Side-chain replacements in a minibinder for an ester cyclase

The target was an ester cyclase from Actinomycetes.

Target sequence: MRPAQNRGGEVVARVIEGVWNSGRVDDLDLLLAAGYVRHGRDSSTSADAVKESVLLTRRAFPDLHTTIRHLVCDGDLVATHWRSVGTHRGDFHDLPVTGRTVEITGMTFSRLSGDRIAEEWESWDHRDLFASLGVVNLWEA

Starting binder sequence: GKRLLFSKEFDSQKELLKYAKKNEKMFKKMIKENYDADAPGDLGRFALTMIKDENGKWALFLFKNE

Here is the predicted structure of the unmutated complex.
Amino acid sequence: MRPAQNRGGEVVARVIEGVWNSGRVDDLDLLLAAGYVRHGRDSSTSADAVKESVLLTRRAFPDLHTTIRHLVCDGDLVATHWRSVGTHRGDFHDLPVTGRTVEITGMTFSRLSGDRIAEEWESWDHRDLFASLGVVNLWEA
Amino acid sequence: GKRLLFSKEFDSQKELLKYAKKNEKMFKKMIKENYDADAPGDLGRFALTMIKDENGKWALFLFKNE
């Protein structure tokens, strides 16, 4: 077994498969380190906020499925290129249900502390998601 | 998050667009009534949007992004 590199990639894969793809949000209690923080574009979130995001997203897209396109490990850092597909069938930001299938790709860096993820940096295009749902801005003030 | 200020449903995109144009003054008034004059840049947080639902209906929304 290659200790740190294999274990980091396995932890990230367990989060994707168990939490995002299966909705087992309590698995995060075992996969995330104390004090976990996830950084997005303009804000940072806690483990509890991630759990809420998973549940909200899976309610809106019950068939949500995320695959790993590429995964690279270097020391305690894991870089993941992922692709998520889902069909809009539930409530999502007060939008009417569109029935549209959407595909989003993104990138996440995950820093490990032992066998748990301690910190993440995530980048994906939220405007691409709304455009894929068919949202058209007529004007902005 | 987003705060919804207006919503209306239409049978077609054409009717939605006609309504949006006819009522532009009303939307501008709603923006003026809901922006914070003491917050720089608050006027840039409003969007008038449209979306087609799974039943073919069209929805017009006015949002404030907060």

None of these binders was made or assayed; all structures and effects on binding are predictions.

The first trial made the replacement L16→A in the binder's first helix, and predicted affinity was lower. L16 had only grazed target L138, yet with alanine the binder could not be placed reliably. The leucine may have supported the binder's own fold. The starting design remained the baseline, the best design so far.

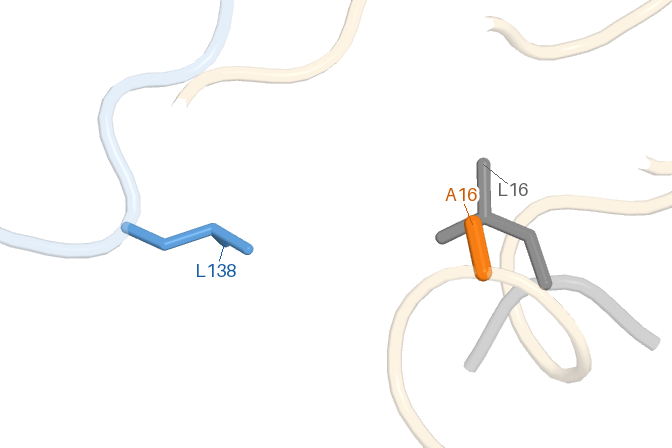
L16→A near target L138, with the old side chain in gray, the new one in orange and the target in blue. Only one of the repeated predictions is pictured each time, with dashes for its possible hydrogen bonds; a bond that most other predictions lack is treated as absent in the text.

With D53→Y, in the binder's second strand, the design ranked lower. The aspartate had rested against target P96, whereas the tyrosine variant had no dependable binding position. A bulky ring may fit poorly beside this target loop.

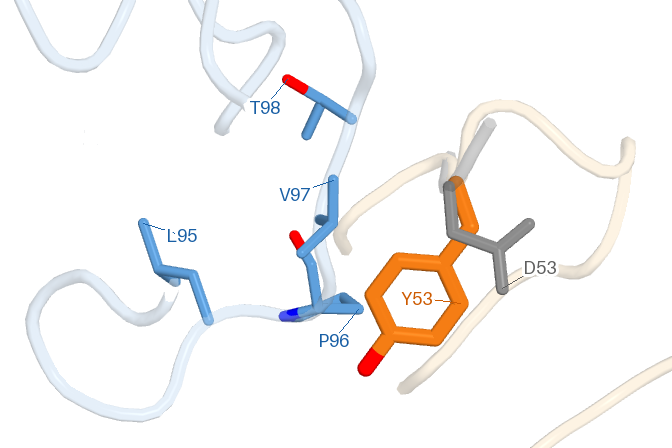
D53→Y, overlaid on the baseline's pose, with target L95, P96, V97 and T98.

Computed binding went down with M50→L/E54→D. Binder M50 had formed a backbone hydrogen bond with target V136 and lain against V136 and L138. In the following loop, binder E54 had bonded to the backbone of target V97 and touched V97 and T98. The variant gave no convincing complex. Both new side chains have less reach, which may have loosened the packing, but their effects were not separated.

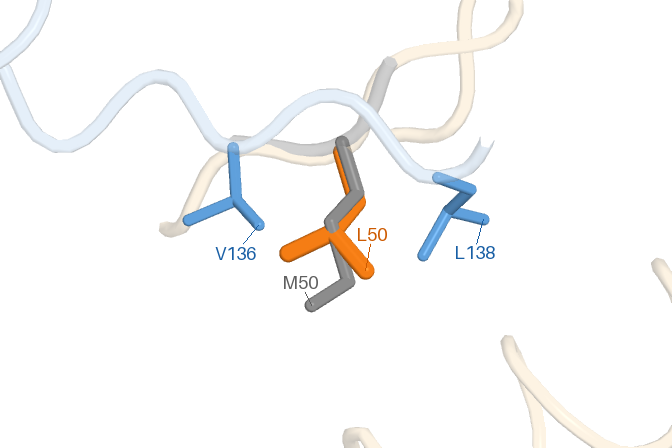
M50→L with target V136 and L138.

The next trial, I51→R in the second strand, came out behind in the prediction. The isoleucine had nestled among target P96, T98, G134 and V135, and with arginine the binder's placement became uncertain. A long, charged side chain probably suited this largely nonpolar patch poorly.

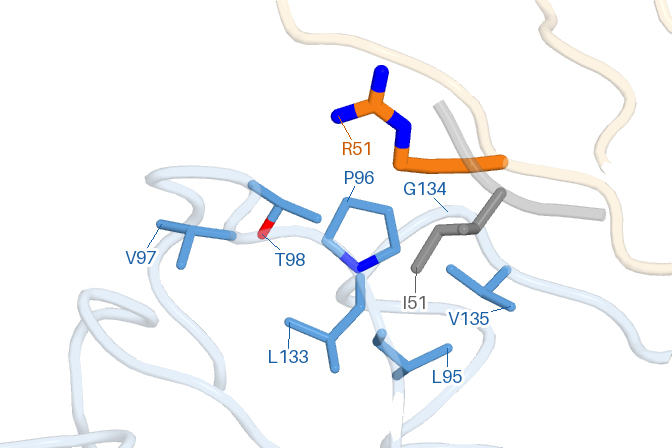
I51→R among target L95, P96, T98, G134 and V135.

K2→R, in the first strand, ranked higher. The lysine had made no lasting contact, while the arginine brushed target H93 and F130. Its flat guanidinium group can lie against aromatic rings, which may have helped, although such light contacts are a thin explanation. Binder G44 lost its backbone hydrogen bond to target A141. This variant became the baseline.

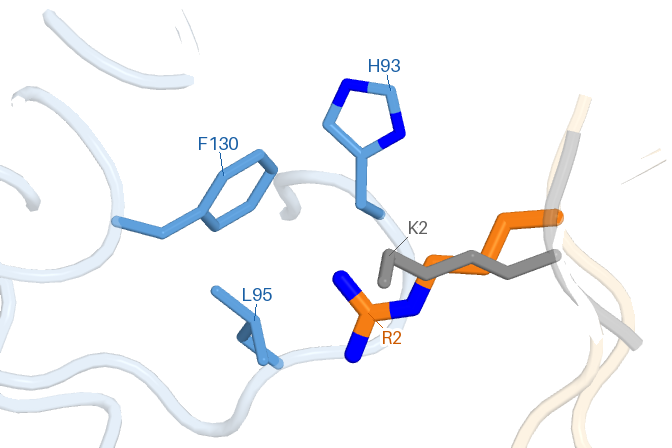
K2→R with target H93, L95 and F130.

For L48→M/D53→Y, both in the second strand, predicted affinity was far lower. Binder L48 had joined target L138 and W139 through backbone hydrogen bonds and packing, and binder D53 had touched target P96. No reliable arrangement emerged for the variant. The tyrosine had already been unfavorable alone, so the methionine's share was unclear.

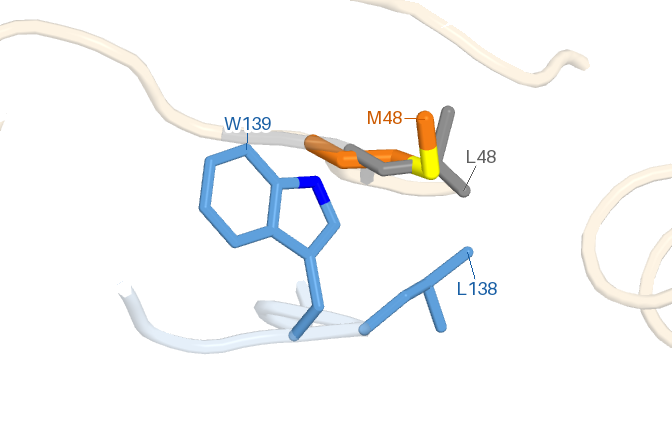
L48→M beside target L138 and W139.

The loop replacement L43→A left computed binding about the same. Neither residue held a steady contact with the target. Nearby, binder R45 gained a salt bridge to target E140 and lost a backbone hydrogen bond to target A141, changes that may have offset each other. L43 was retained.

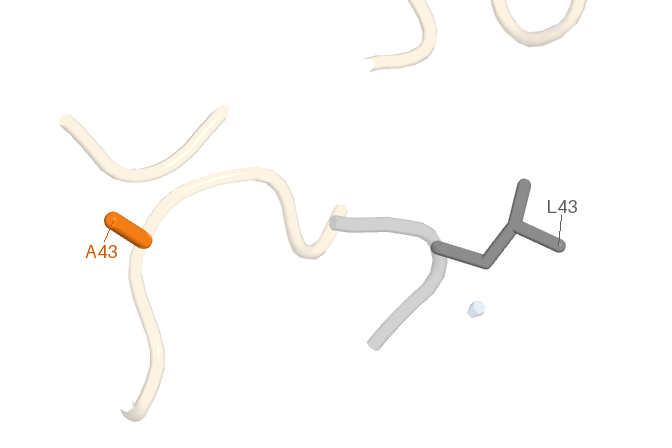
L43→A, with the baseline binder overlaid on the new pose and no target residue near enough to draw.

The modelled interface improved with D42→E/F46→V. In the binder's loop, D42 had had no stable partner, but E42 formed a salt bridge with target R41, plausibly through its extra reach. In the second strand, V46 kept the backbone hydrogen bond to target A141 while giving up the phenylalanine's packing there. The binder's helix also gained contacts, E24 and K28 with target W139 and I31 with target A141. Neither replacement could be credited alone, and both entered the baseline.

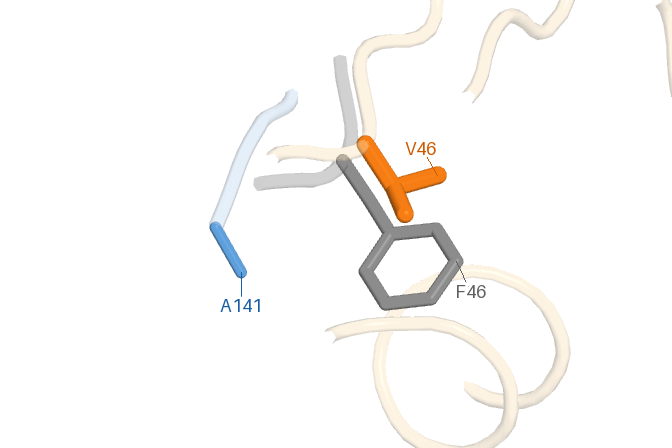
F46→V next to target A141.

R45→S, in the second strand, ranked about level with the baseline and was not kept. The arginine had only skimmed target A141, whereas the serine made a backbone hydrogen bond with it. Binder E42 also gained a hydrogen bond to target R127. Why these additions brought no benefit was not evident.

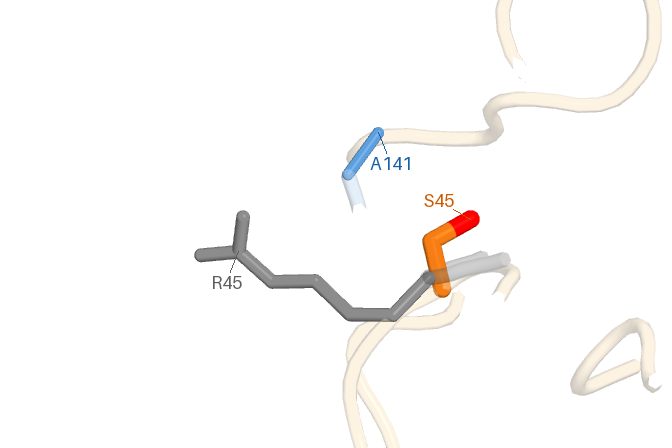
R45→S next to target A141.

After E24→T in the first helix, the modelled interface deteriorated. The glutamate had lain against target W139; threonine lost that contact, as did binder F27. The short, branched side chain probably could not supply the surface that glutamate's methylene groups had offered the indole ring.

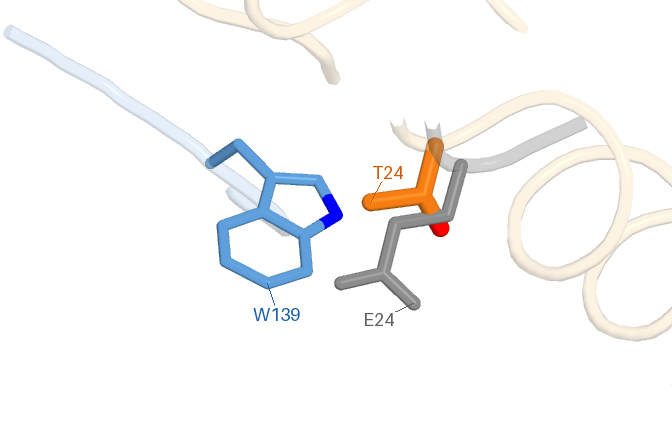
E24→T with target W139.

The pair A37→D/A47→I ranked lower. Binder position 37, in a loop, had no regular contact before or after. In the second strand, A47 had touched target E140, and isoleucine reached target N137 as well. Binder R2 and L43 gained packing with target F130 and D42, respectively, and binder E54 formed a salt bridge with target R89, but binder F63 parted from target D94. The contacts did not reveal which replacement was costly, and both were dropped.

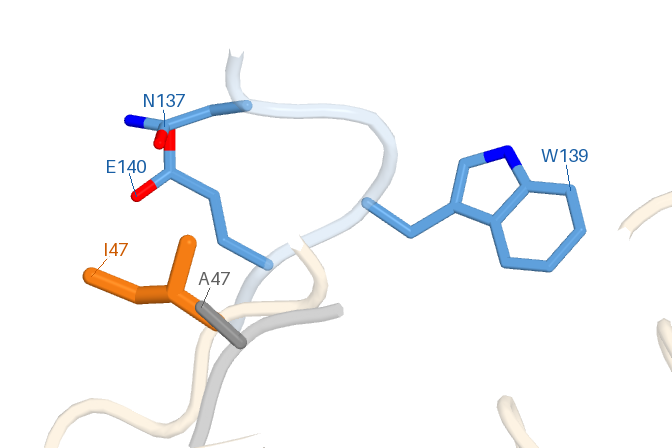
A47→I with target N137, W139 and E140.

Predicted affinity was essentially unchanged by A59→T in the third strand. Both side chains made only glancing contact with target P96, while binder E42 came near the like charge of target D125 without apparent cost. The baseline kept its alanine.

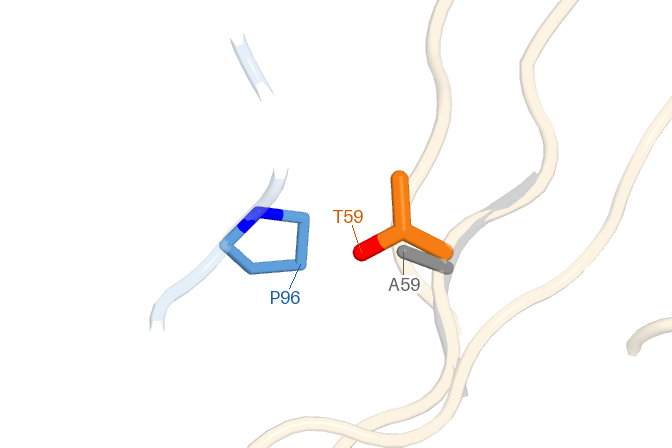
A59→T beside target P96.

F61→Q, also in the third strand, came out far ahead in the prediction. The phenylalanine had leaned on target P96, whereas the glutamine hydrogen-bonded to the backbone of target D94. Binder L4, A59 and F63 gained packing against target D94, P96 and L95, respectively, although binder L48 lost its packing with target L138. An amide can satisfy a polar backbone group as a phenyl ring cannot, and it may have let the target loop settle closer to the binder's sheet. Q61 was carried into the baseline.

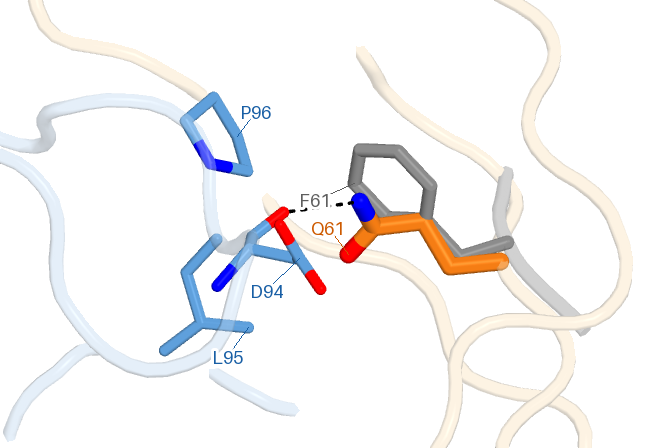
F61→Q with target D94, L95 and P96.

With L16→W/A47→W, computed binding went down sharply. Binder L16 had lightly touched target L138, and binder A47 had just reached target N137, W139 and E140. The variant could not be docked with confidence. Either large ring might have crowded the interface or disturbed the fold.

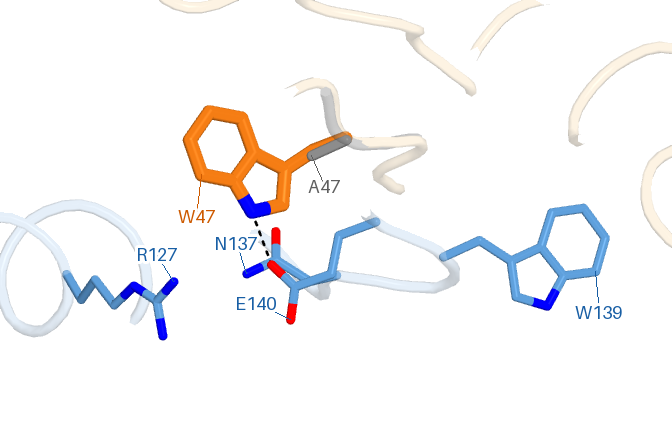
A47→W among target R127, N137, W139 and E140.

The A59→M variant came out about even in the prediction and was set aside. Methionine sat against target P96 as alanine had. Together with the threonine trial, this suggested that the position tolerated a larger side chain without profiting from it.

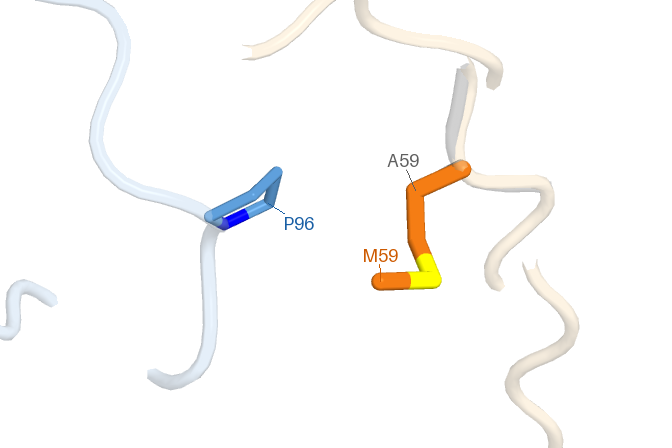
A59→M beside target P96.

Predicted affinity was lower with Q61→G. Glycine lost the hydrogen bond to target D94 and offered no contact in its place. Packing also lapsed between binder E42 and target R41, and between binder T49 and target N137. This supported the inference that glutamine contributed something beyond the removal of a bulky ring.

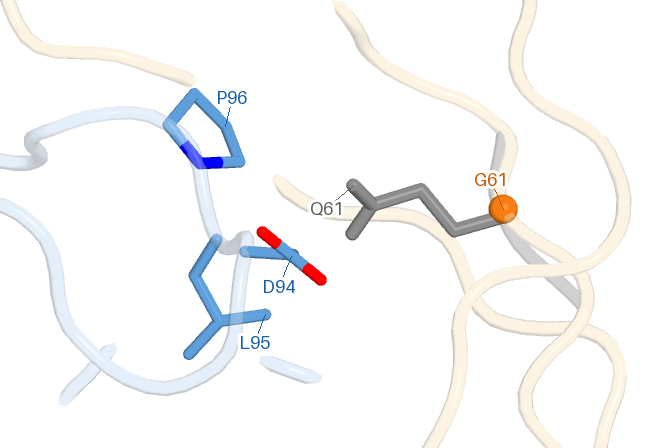
Q61→G with target D94, L95 and P96.

The helix replacement E24→F came out behind in the prediction. Although aromatic rings can stack, the phenylalanine did not maintain glutamate's contact with target W139. Binder F27 and L48 also lost their packing with that tryptophan, and binder E42 approached the negative charge of target E140. As with threonine, the cost seemed to lie in disturbing the cluster around W139.

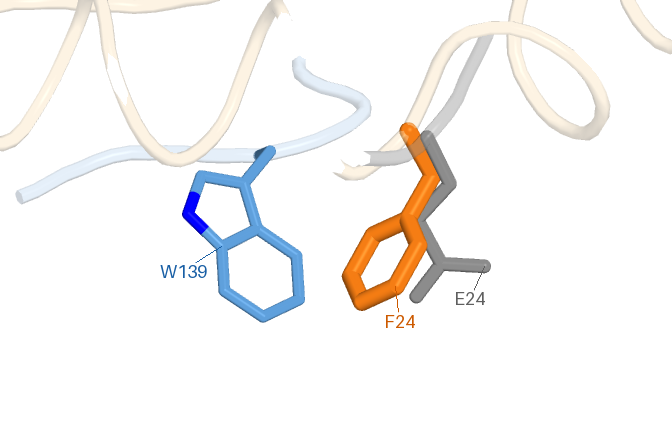
E24→F with target W139.

A47→H, in the second strand, ranked lower. Where alanine had brushed target N137, W139 and E140, histidine pressed against E140 and hydrogen-bonded to it, and binder L48 regained packing with target L138. These gains did not explain the result, though every variant with a larger residue at position 47 had fallen behind, hinting at limited room.

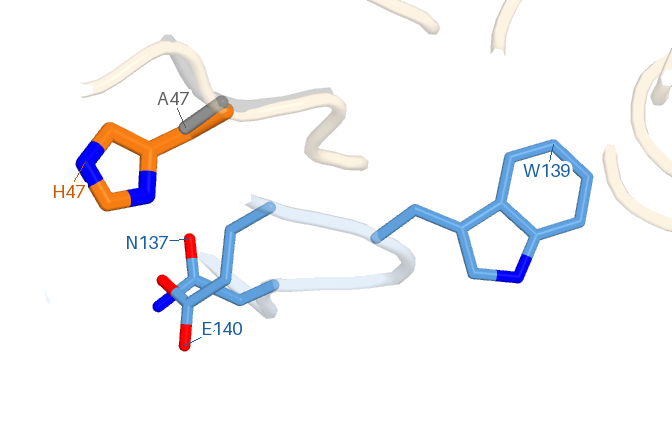
A47→H with target N137, W139 and E140.

The best design overall carried K2→R/D42→E/F46→V/F61→Q. It ranked far higher than the start, and its interface was predicted with confidence.

Final binder sequence: GRRLLFSKEFDSQKELLKYAKKNEKMFKKMIKENYDADAPGELGRVALTMIKDENGKWALQLFKNE

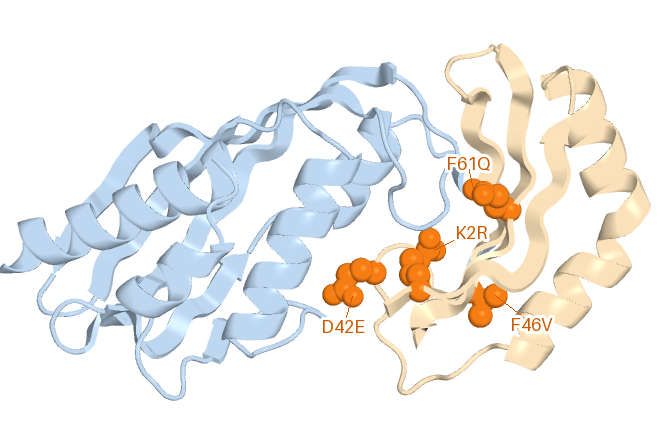
The final complex, with the target in pale blue, the binder in pale orange and the side chains that differ from the start as orange spheres.

Against this target, the predictions favored a binder strand paired with the target's V136 to A141 segment through the backbones of R45, V46, L48 and M50. Nonpolar binder side chains accompanied that pairing: L17 and M50 on target L138, I51 between target P96 and V135, and F27, I31 and L48 around target W139. Beside that tryptophan, glutamate at binder position 24 was preferred to threonine or phenylalanine.

Along the target's D94 to T98 loop, the predictions favored glutamine at binder position 61 as a partner for the backbone, with packing from binder L4, D53, E54, A59 and F63. They also favored arginine at binder position 2 and, as a pair, valine at 46 and a glutamate at 42 that reached target R41. They argued against arginine at binder position 51, tyrosine at 53, alanine at 16, glycine at 61 and added bulk at 47, even where that bulk made new contacts.